Scientist: The target is the SUI1 domain-containing protein from Arcella intermedia, possibly just one domain of it.

Target sequence: MTQVLNLERKGALFEDEDNTLNQTHNIHIRVVQRTNRKRITFVEGLPQKLNFHRTLRDLRKKLNCNGSIIEDPDLGNVIQLQGDHRQEVFNFLVETKISPDPNHIQIHGIT

Starting minibinder: SSAALTRLADAIIADLKTGRPFTKSDFYRMIMAMAEVAQAEGVSQAKNDELWKRIGPDWRRVLRRDGLLGPDDEDDFQ

Predicted structure:
Amino acid sequence: MTQVLNLERKGALFEDEDNTLNQTHNIHIRVVQRTNRKRITFVEGLPQKLNFHRTLRDLRKKLNCNGSIIEDPDLGNVIQLQGDHRQEVFNFLVETKISPDPNHIQIHGIT
Amino acid sequence: SSAALTRLADAIIADLKTGRPFTKSDFYRMIMAMAEVAQAEGVSQAKNDELWKRIGPDWRRVLRRDGLLGPDDEDDFQ
Repeated sequence: MTQVLNLERKGALFEDEDNTLNQTHNIHIRVVQRTNRKRITFVEGLPQKLNFHRTLRDLRKKLNCNGSIIEDPDLGNVIQLQGDHRQEVFNFLVETKISPDPNHIQIHGIT
Repeated sequence: SSAALTRLADAIIADLKTGRPFTKSDFYRMIMAMAEVAQAEGVSQAKNDELWKRIGPDWRRVLRRDGLLGPDDEDDFQ
């Protein structure tokens, strides 16, 4: 029975990790405008296994902007970037394979 | 109508005055709440700036008290 083999295959569970990245929990890129027309980009729903400090460093370098990591009890780690970086963050997530399926990334803006 | 955003700003000020500890997540959620209400109610940037200016003293005080004040936070209320 293939079902019994699936229950005992630990390697298959690791291969199904790609399927967990296709869950309904999507990555959200949100841009808000706060004060003095300053815009902030938030990136929510990133995988928990991600090296957030390296990812933030790479984003700050690529985008030449300030940023930080917010530890949220419900959302997990959220990346904050100064400026409107909606498209650049989207491209980064797809190119680096953090979210290879662009249909799992939602962009929200406040214009 | 700016009434909902004004009520939210007043609630934020009251919360900041409670003396409870705050985290970066608390401030993140307050920023998101203000942005969502401002957009939903069509509040002008000028009125939104006015309300953030009112929040500013308590916001900065709590950030400083809890060791969360960064360079970008110094510029938000000038």

All structures and effects on binding here come from computational prediction, not laboratory measurement.

How would you characterise the impact of the binder substitutions R29E and E36K on the bound state?

Colleague: It is predicted to be stabilised, so this mutant becomes the incumbent. The contacts hardly explain why. In helix 2, Arg29 forms salt bridges with target Asp72 and Asp74, whereas Glu29 puts like charges together. Lys36 grazes target Thr111, where Glu36 has no steady contact. Binder Ile31 and Phe77 also gain packing on target Val32 and Arg34, respectively.

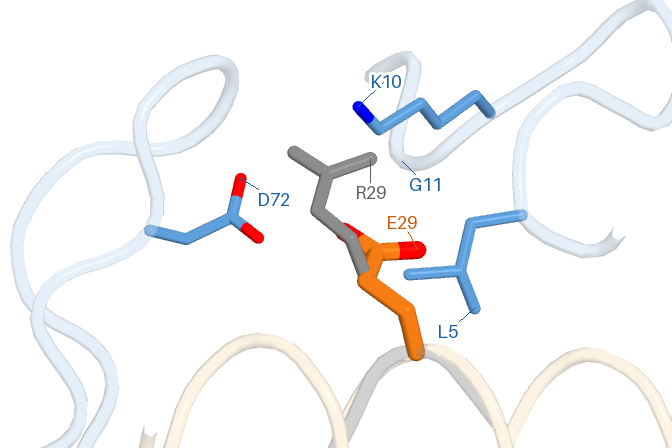
R29E near target Lys10 and Asp72, with the old binder laid onto the new pose, the old side chain gray, the new one orange and target residues blue. These views use one predicted model apiece and draw its polar contacts as dashes; the text follows the consensus of the predictions, so the two can differ.

Scientist: Will I31E with W52E let the binder engage the target more strongly?

Colleague: No, far less strongly by prediction, with no reliable pose. Binder Ile31 packs against target Val32, Arg34 and Phe42. Trp52, in helix 3, rests on target Arg34 and Thr35 and hydrogen-bonds to the Arg34 backbone. Glutamate probably replaces such hydrophobic surfaces poorly, though either substitution could be responsible.

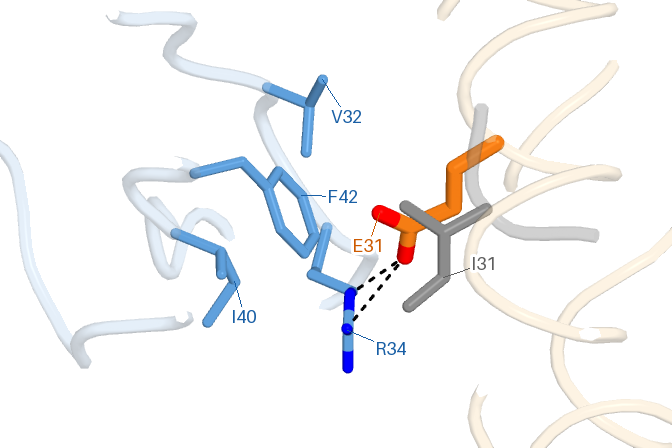
I31E with target Val32, Arg34 and Phe42.

Scientist: Should a mutant with D15W and K24I bind worse than the incumbent?

Colleague: Yes, far worse in the model, which cannot place it confidently. Asp15, in helix 1, has no steady target contact, while Lys24, in helix 2, packs on target Ile70. Branched isoleucine may fit there less well than lysine's flexible chain, but the tryptophan could also be at fault.

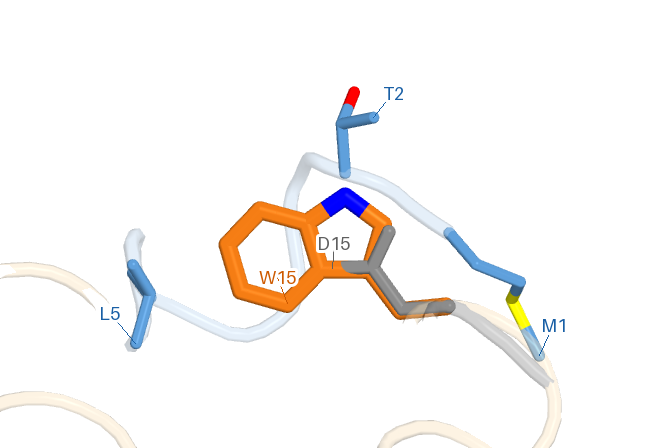
D15W near target Met1, Thr2 and Leu5, with the mutant laid onto the earlier pose.

Scientist: Briefly: K36I and binding?

Colleague: It is predicted to impair it. The light touch on target Thr111 disappears, as does binder Ile31's packing on target Val32. Lysine's charge or reach may matter at this peripheral position.

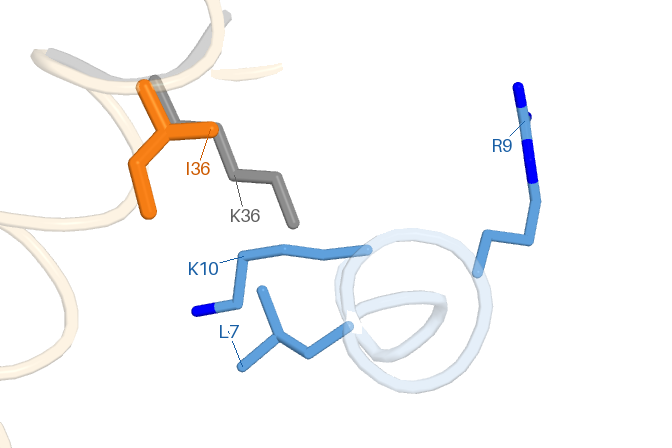
K36I with target Leu7, Arg9 and Lys10.

Scientist: Rate D15H, Y28H and E29Y together as positive, negative or null for affinity.

Colleague: Strongly negative, the prediction says, and no dependable pose emerges. Tyr28, in helix 2, packs on target Phe42, Ile70, Leu75 and Val78 and hydrogen-bonds to target Glu44. Smaller, more polar histidine probably fills that patch poorly. It is only a suspect, since the mutant also replaces noncontacting Asp15 and the Glu29 facing the target's aspartates.

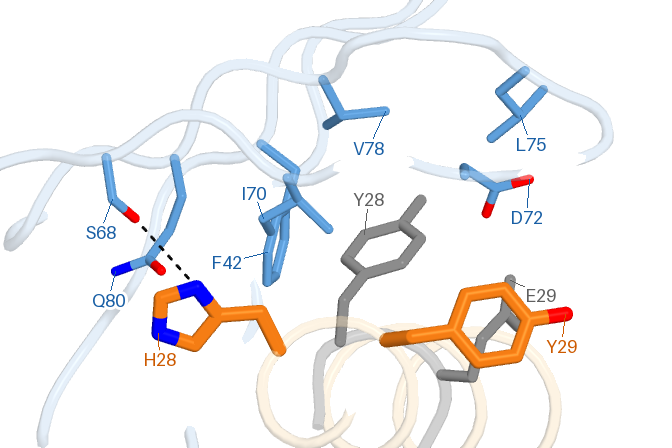
Y28H and E29Y with target Phe42, Ile70, Asp72, Leu75 and Val78.

Scientist: After L8D and Q45H, how well does this binder bind?

Colleague: Far less well, according to the model, which finds no convincing pose. Gln45, in helix 3, only brushes target Gln33 through Asn36. Leu8 has no steady target contact, but aspartate there might destabilise helix 1.

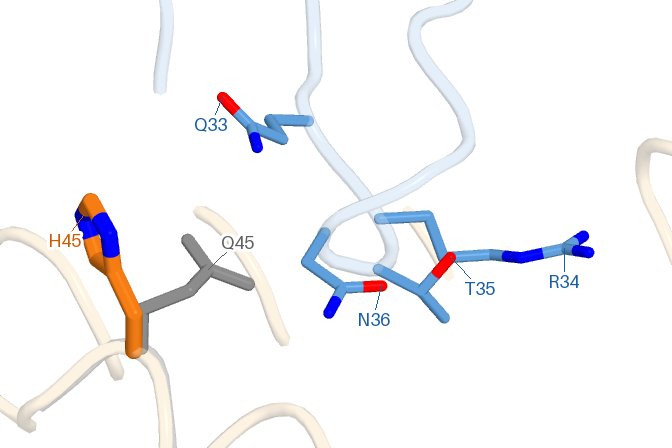
Q45H beside target Gln33 through Asn36, with the mutant laid onto the earlier pose.

Scientist: What do D15S, S25P and Q45Y do to the bound state?

Colleague: They are predicted to destabilise it greatly, leaving the pose uncertain. Ser25 hydrogen-bonds to target Asp72; proline lacks that hydroxyl and could distort helix 2. Binder Asp15 has no steady contact and Gln45 only light ones, but their replacements cannot be cleared.

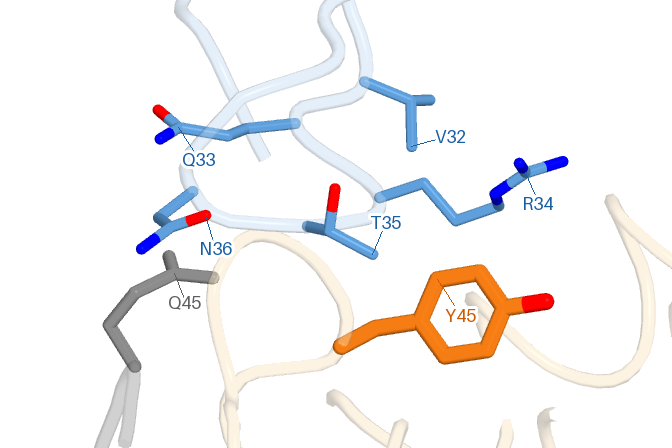
Q45Y beside target Val32 through Asn36, with the mutant laid onto the earlier pose.

Scientist: Will R20E with K24N strengthen the engagement?

Colleague: No, it is expected to be far weaker, with no trustworthy pose. Arg20 sits in a binder loop without steady target contact. Asparagine may be too short to reproduce Lys24's packing on target Ile70, although the charge reversal at 20 could contribute.

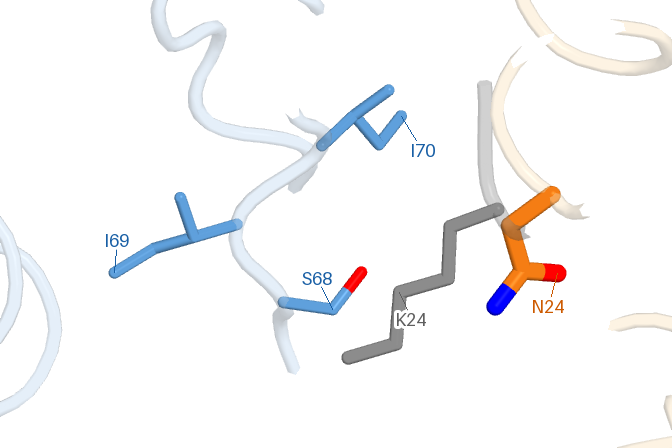
K24N with target Ser68, Ile69 and Ile70.

Scientist: We are deciding what to keep, so should M32R with F77Y bind worse than the incumbent?

Colleague: Yes, worse by prediction. Met32, in helix 2, packs on target Val32 and Phe42, while Arg32 merely skims target Glu44 and Leu75, suggesting that a charge suits this hydrophobic patch poorly. In helix 4, Tyr77 loses Phe77's packing on target Arg34. Binder Tyr28 gains contact with target Asp72, apparently without compensating.

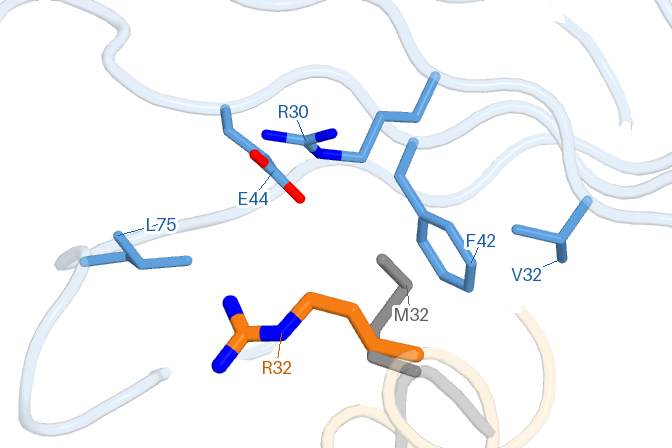
M32R with target Val32, Phe42, Glu44 and Leu75.

Scientist: Briefly: L8E, Y28F and V37I?

Colleague: They impair modelled binding. Binder Phe28 retains packing on target Phe42, Ile70 and Leu75, but loses target Val78 and, lacking a hydroxyl, the hydrogen bond to target Glu44. Binder Gln39 also leaves target Thr111. Positions 8 and 37 make no steady contact before or after, so the hydroxyl is a plausible but unisolated cause.

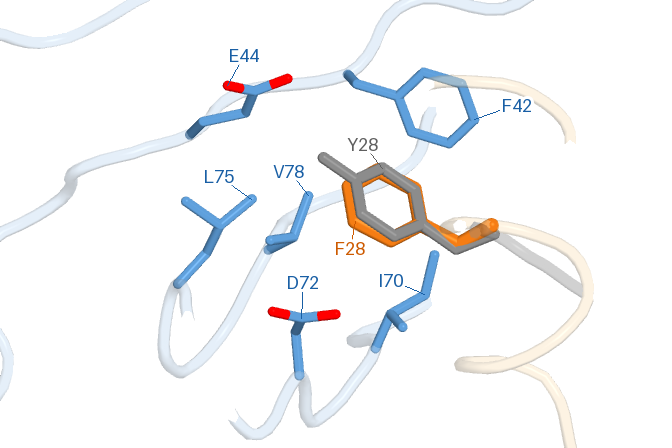
Y28F with target Phe42, Glu44, Ile70, Leu75 and Val78.

Scientist: How do you rate R20W, I31L and Q45L for affinity?

Colleague: As strongly negative in the prediction, with no settled pose. Leucine branches differently from Ile31 and may fit less well against target Val32, Arg34 and Phe42. However, noncontacting Arg20 and lightly contacting Gln45 also become hydrophobic, so the cause is unresolved.

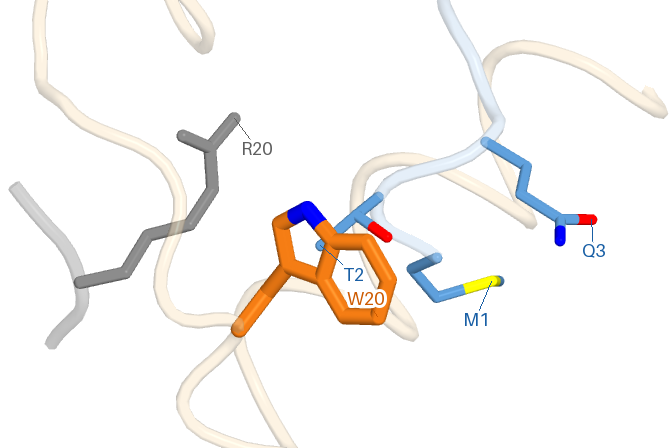
R20W near target Met1, Thr2 and Gln3, with the mutant laid onto the earlier pose.

Scientist: After E29R, how well does it bind?

Colleague: Better than before, by prediction, making this the incumbent. Salt bridges to target Asp72 and Asp74 replace the like-charge pairing. Only E36K now differs from the start, so the earlier gain appears to have come from Lys36, despite Glu29.

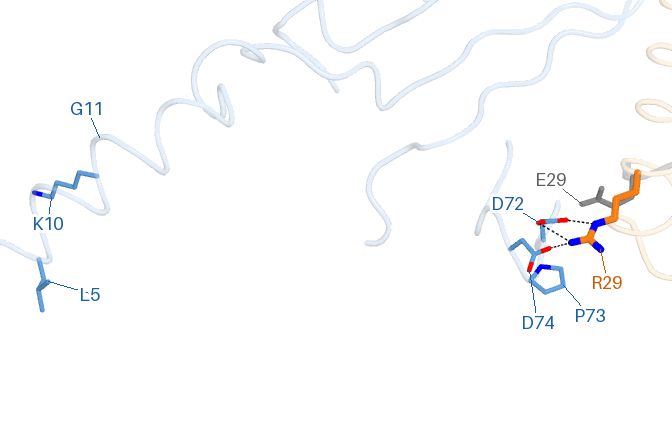
E29R with target Asp72, Pro73 and Asp74.

Scientist: How would you characterise the impact of V37T?

Colleague: The modelled bound state is essentially unaltered, and the incumbent stays. Neither valine nor similarly shaped threonine steadily contacts the target from this helix 2 position.

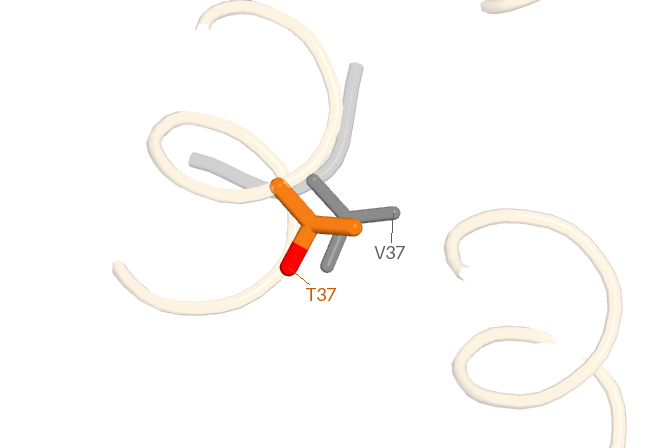
V37T, with no target residue close enough to draw.

Scientist: Will D75T let the binder engage more strongly?

Colleague: No, the prediction is about equal, so it is not kept. Both side chains, in helix 4, just graze target Lys38, suggesting that the charge adds little. Binder Asp72 loses packing on target Asn66 without evident cost.

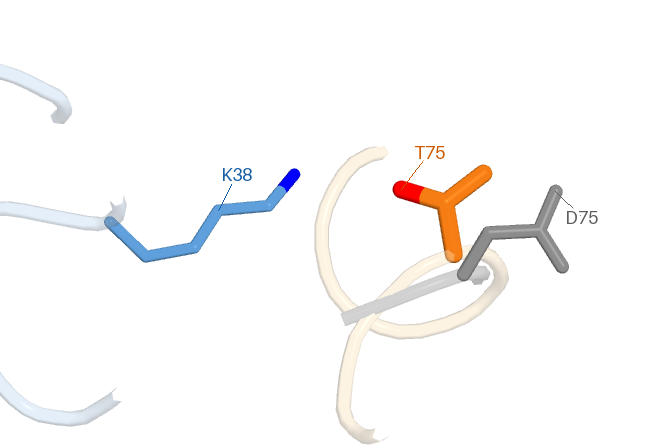
D75T with target Lys38.

Scientist: Should the W52T mutant bind worse than the incumbent?

Colleague: Yes, it is predicted to be far worse. Threonine scarcely reaches target Arg34 and Thr35, which Trp52 packs against. The pose shifts, and binder Asp72 loses target Gln82. This lone substitution suggests that the large ring anchors helix 3.

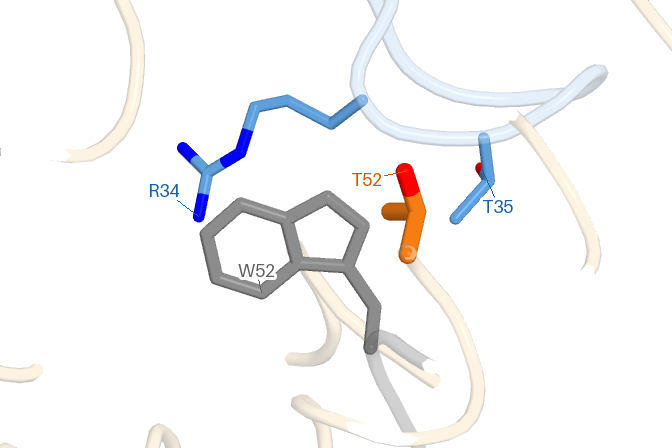
W52T with target Arg34 and Thr35.

Scientist: Briefly: S25Y with N48L?

Colleague: Predicted binding is severely impaired. Binder Tyr25 packs on target Ile70 instead of hydrogen-bonding to target Asp72. In helix 3, Leu48 loses Asn48's hydrogen bond to the target's Arg34 backbone. The pose shifts: binder Lys24 leaves target Ile70, and Tyr28 loses target Glu44 and Leu75. New packing on target Arg30, Val78 and Gln80 apparently cannot compensate.

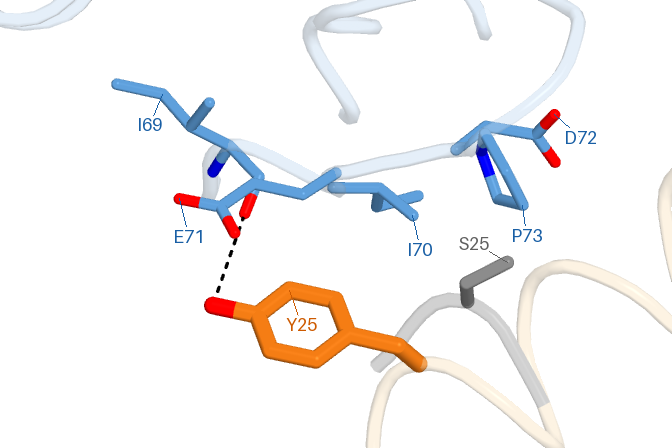
S25Y with target Ile70, Asp72 and Pro73.

Scientist: Rate S25H for affinity.

Colleague: Negative, as computed. Histidine keeps the hydrogen bond to target Asp72 and adds packing there and on target Ile70 and Pro73. But binder Lys24 loses target Ile70, Tyr28 loses target Leu75, and Arg29 loses its salt bridge to target Asp72. As with tyrosine, a ring here seems to crowd its neighbours.

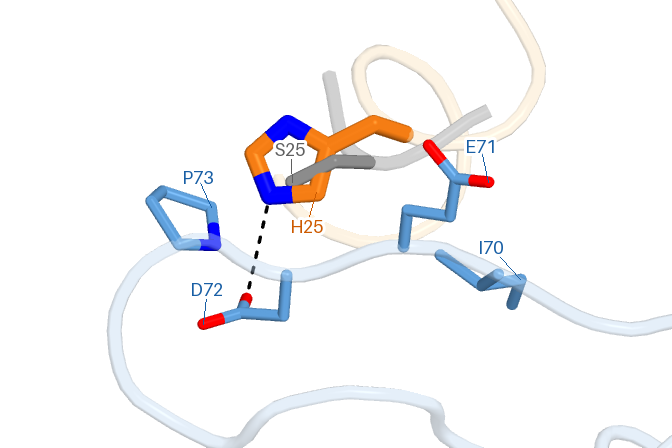
S25H with target Ile70, Asp72 and Pro73.

Scientist: After D72Q and Q78K, how well does it bind?

Colleague: About as well, in the model, so the incumbent stands. The binder's Asp72, in helix 4, hydrogen-bonds to target Asn66 and packs on it and target Gln82; Gln72 only brushes that area. Terminal Lys78 loses a faint contact with target Asn36. Binder Gln45 gains a hydrogen bond to target Gln33, perhaps offsetting these losses.

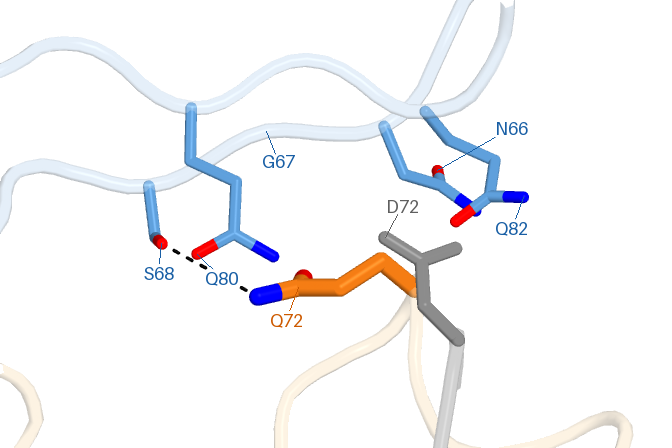
D72Q with target Asn66, Gln80 and Gln82.

Scientist: And the impact of D15A, V37T and R60L on the bound state?

Colleague: It is predicted to be stabilised, giving a new incumbent. None of these positions steadily contacts the target, before or after. Elsewhere, binder Gln45 and Asp76 gain hydrogen bonds to target Gln33 and Gln82, respectively, and binder Pro71 packs on target Asn66. The effect seems indirect, perhaps because alanine in helix 1 and leucine in helix 3 support the fold. V37T alone changes little, but the credit cannot be assigned.

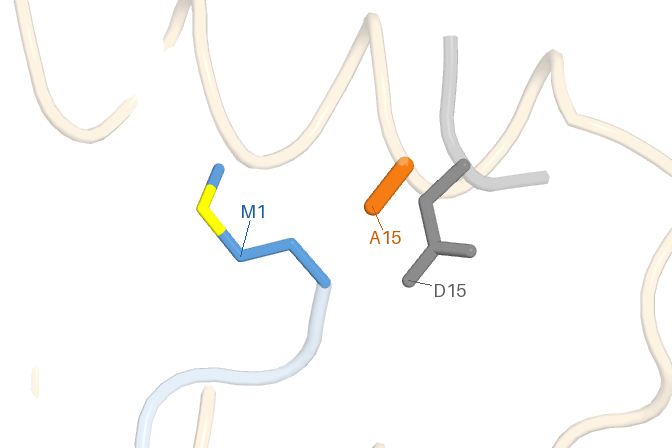
D15A near target Met1.

Scientist: Which design is best overall?

Colleague: That one, carrying D15A, E36K, V37T and R60L. It is predicted to bind far better than the start, with a confidently modelled interface.

Final sequence: SSAALTRLADAIIAALKTGRPFTKSDFYRMIMAMAKTAQAEGVSQAKNDELWKRIGPDWLRVLRRDGLLGPDDEDDFQ

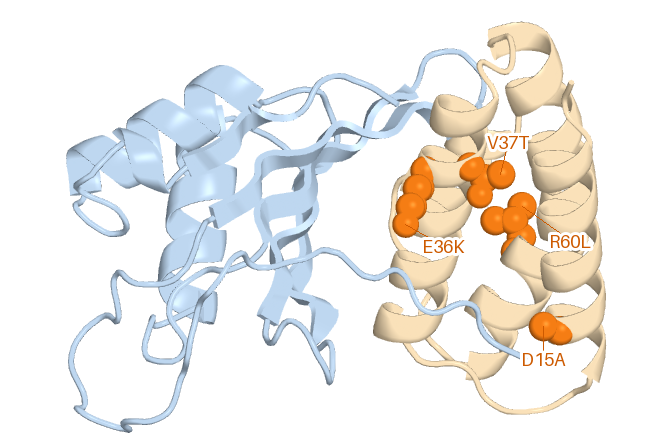
The final complex, with the target pale blue, the binder pale orange and side chains differing from the start as orange spheres.

Scientist: What does this target want from a binder?

Colleague: The predictions favor hydrophobic packing from helix 2: Ile31 and Met32 on target Val32 and Phe42, and Tyr28 on target Phe42, Ile70, Leu75 and Val78, its hydroxyl reaching target Glu44. They favor small, polar Ser25 and positive Arg29 facing the target's Asp72–Asp74 loop, with Lys24 on target Ile70 and Lys36 at the edge.

Along target Gln33 to Thr35, they favor bulky Trp52 and hydrogen-bonding Gln45 and Asn48, while binder Asp76 and Phe77 meet target Arg34. The clearest things to avoid are shrinking Trp52, adding bulk at 25, an acid at 29 and isoleucine at 36. Charges at 31 or 32 also look unfavorable, though that evidence, like that for binder positions 24, 28, 45, 48 and 77, comes from combined substitutions.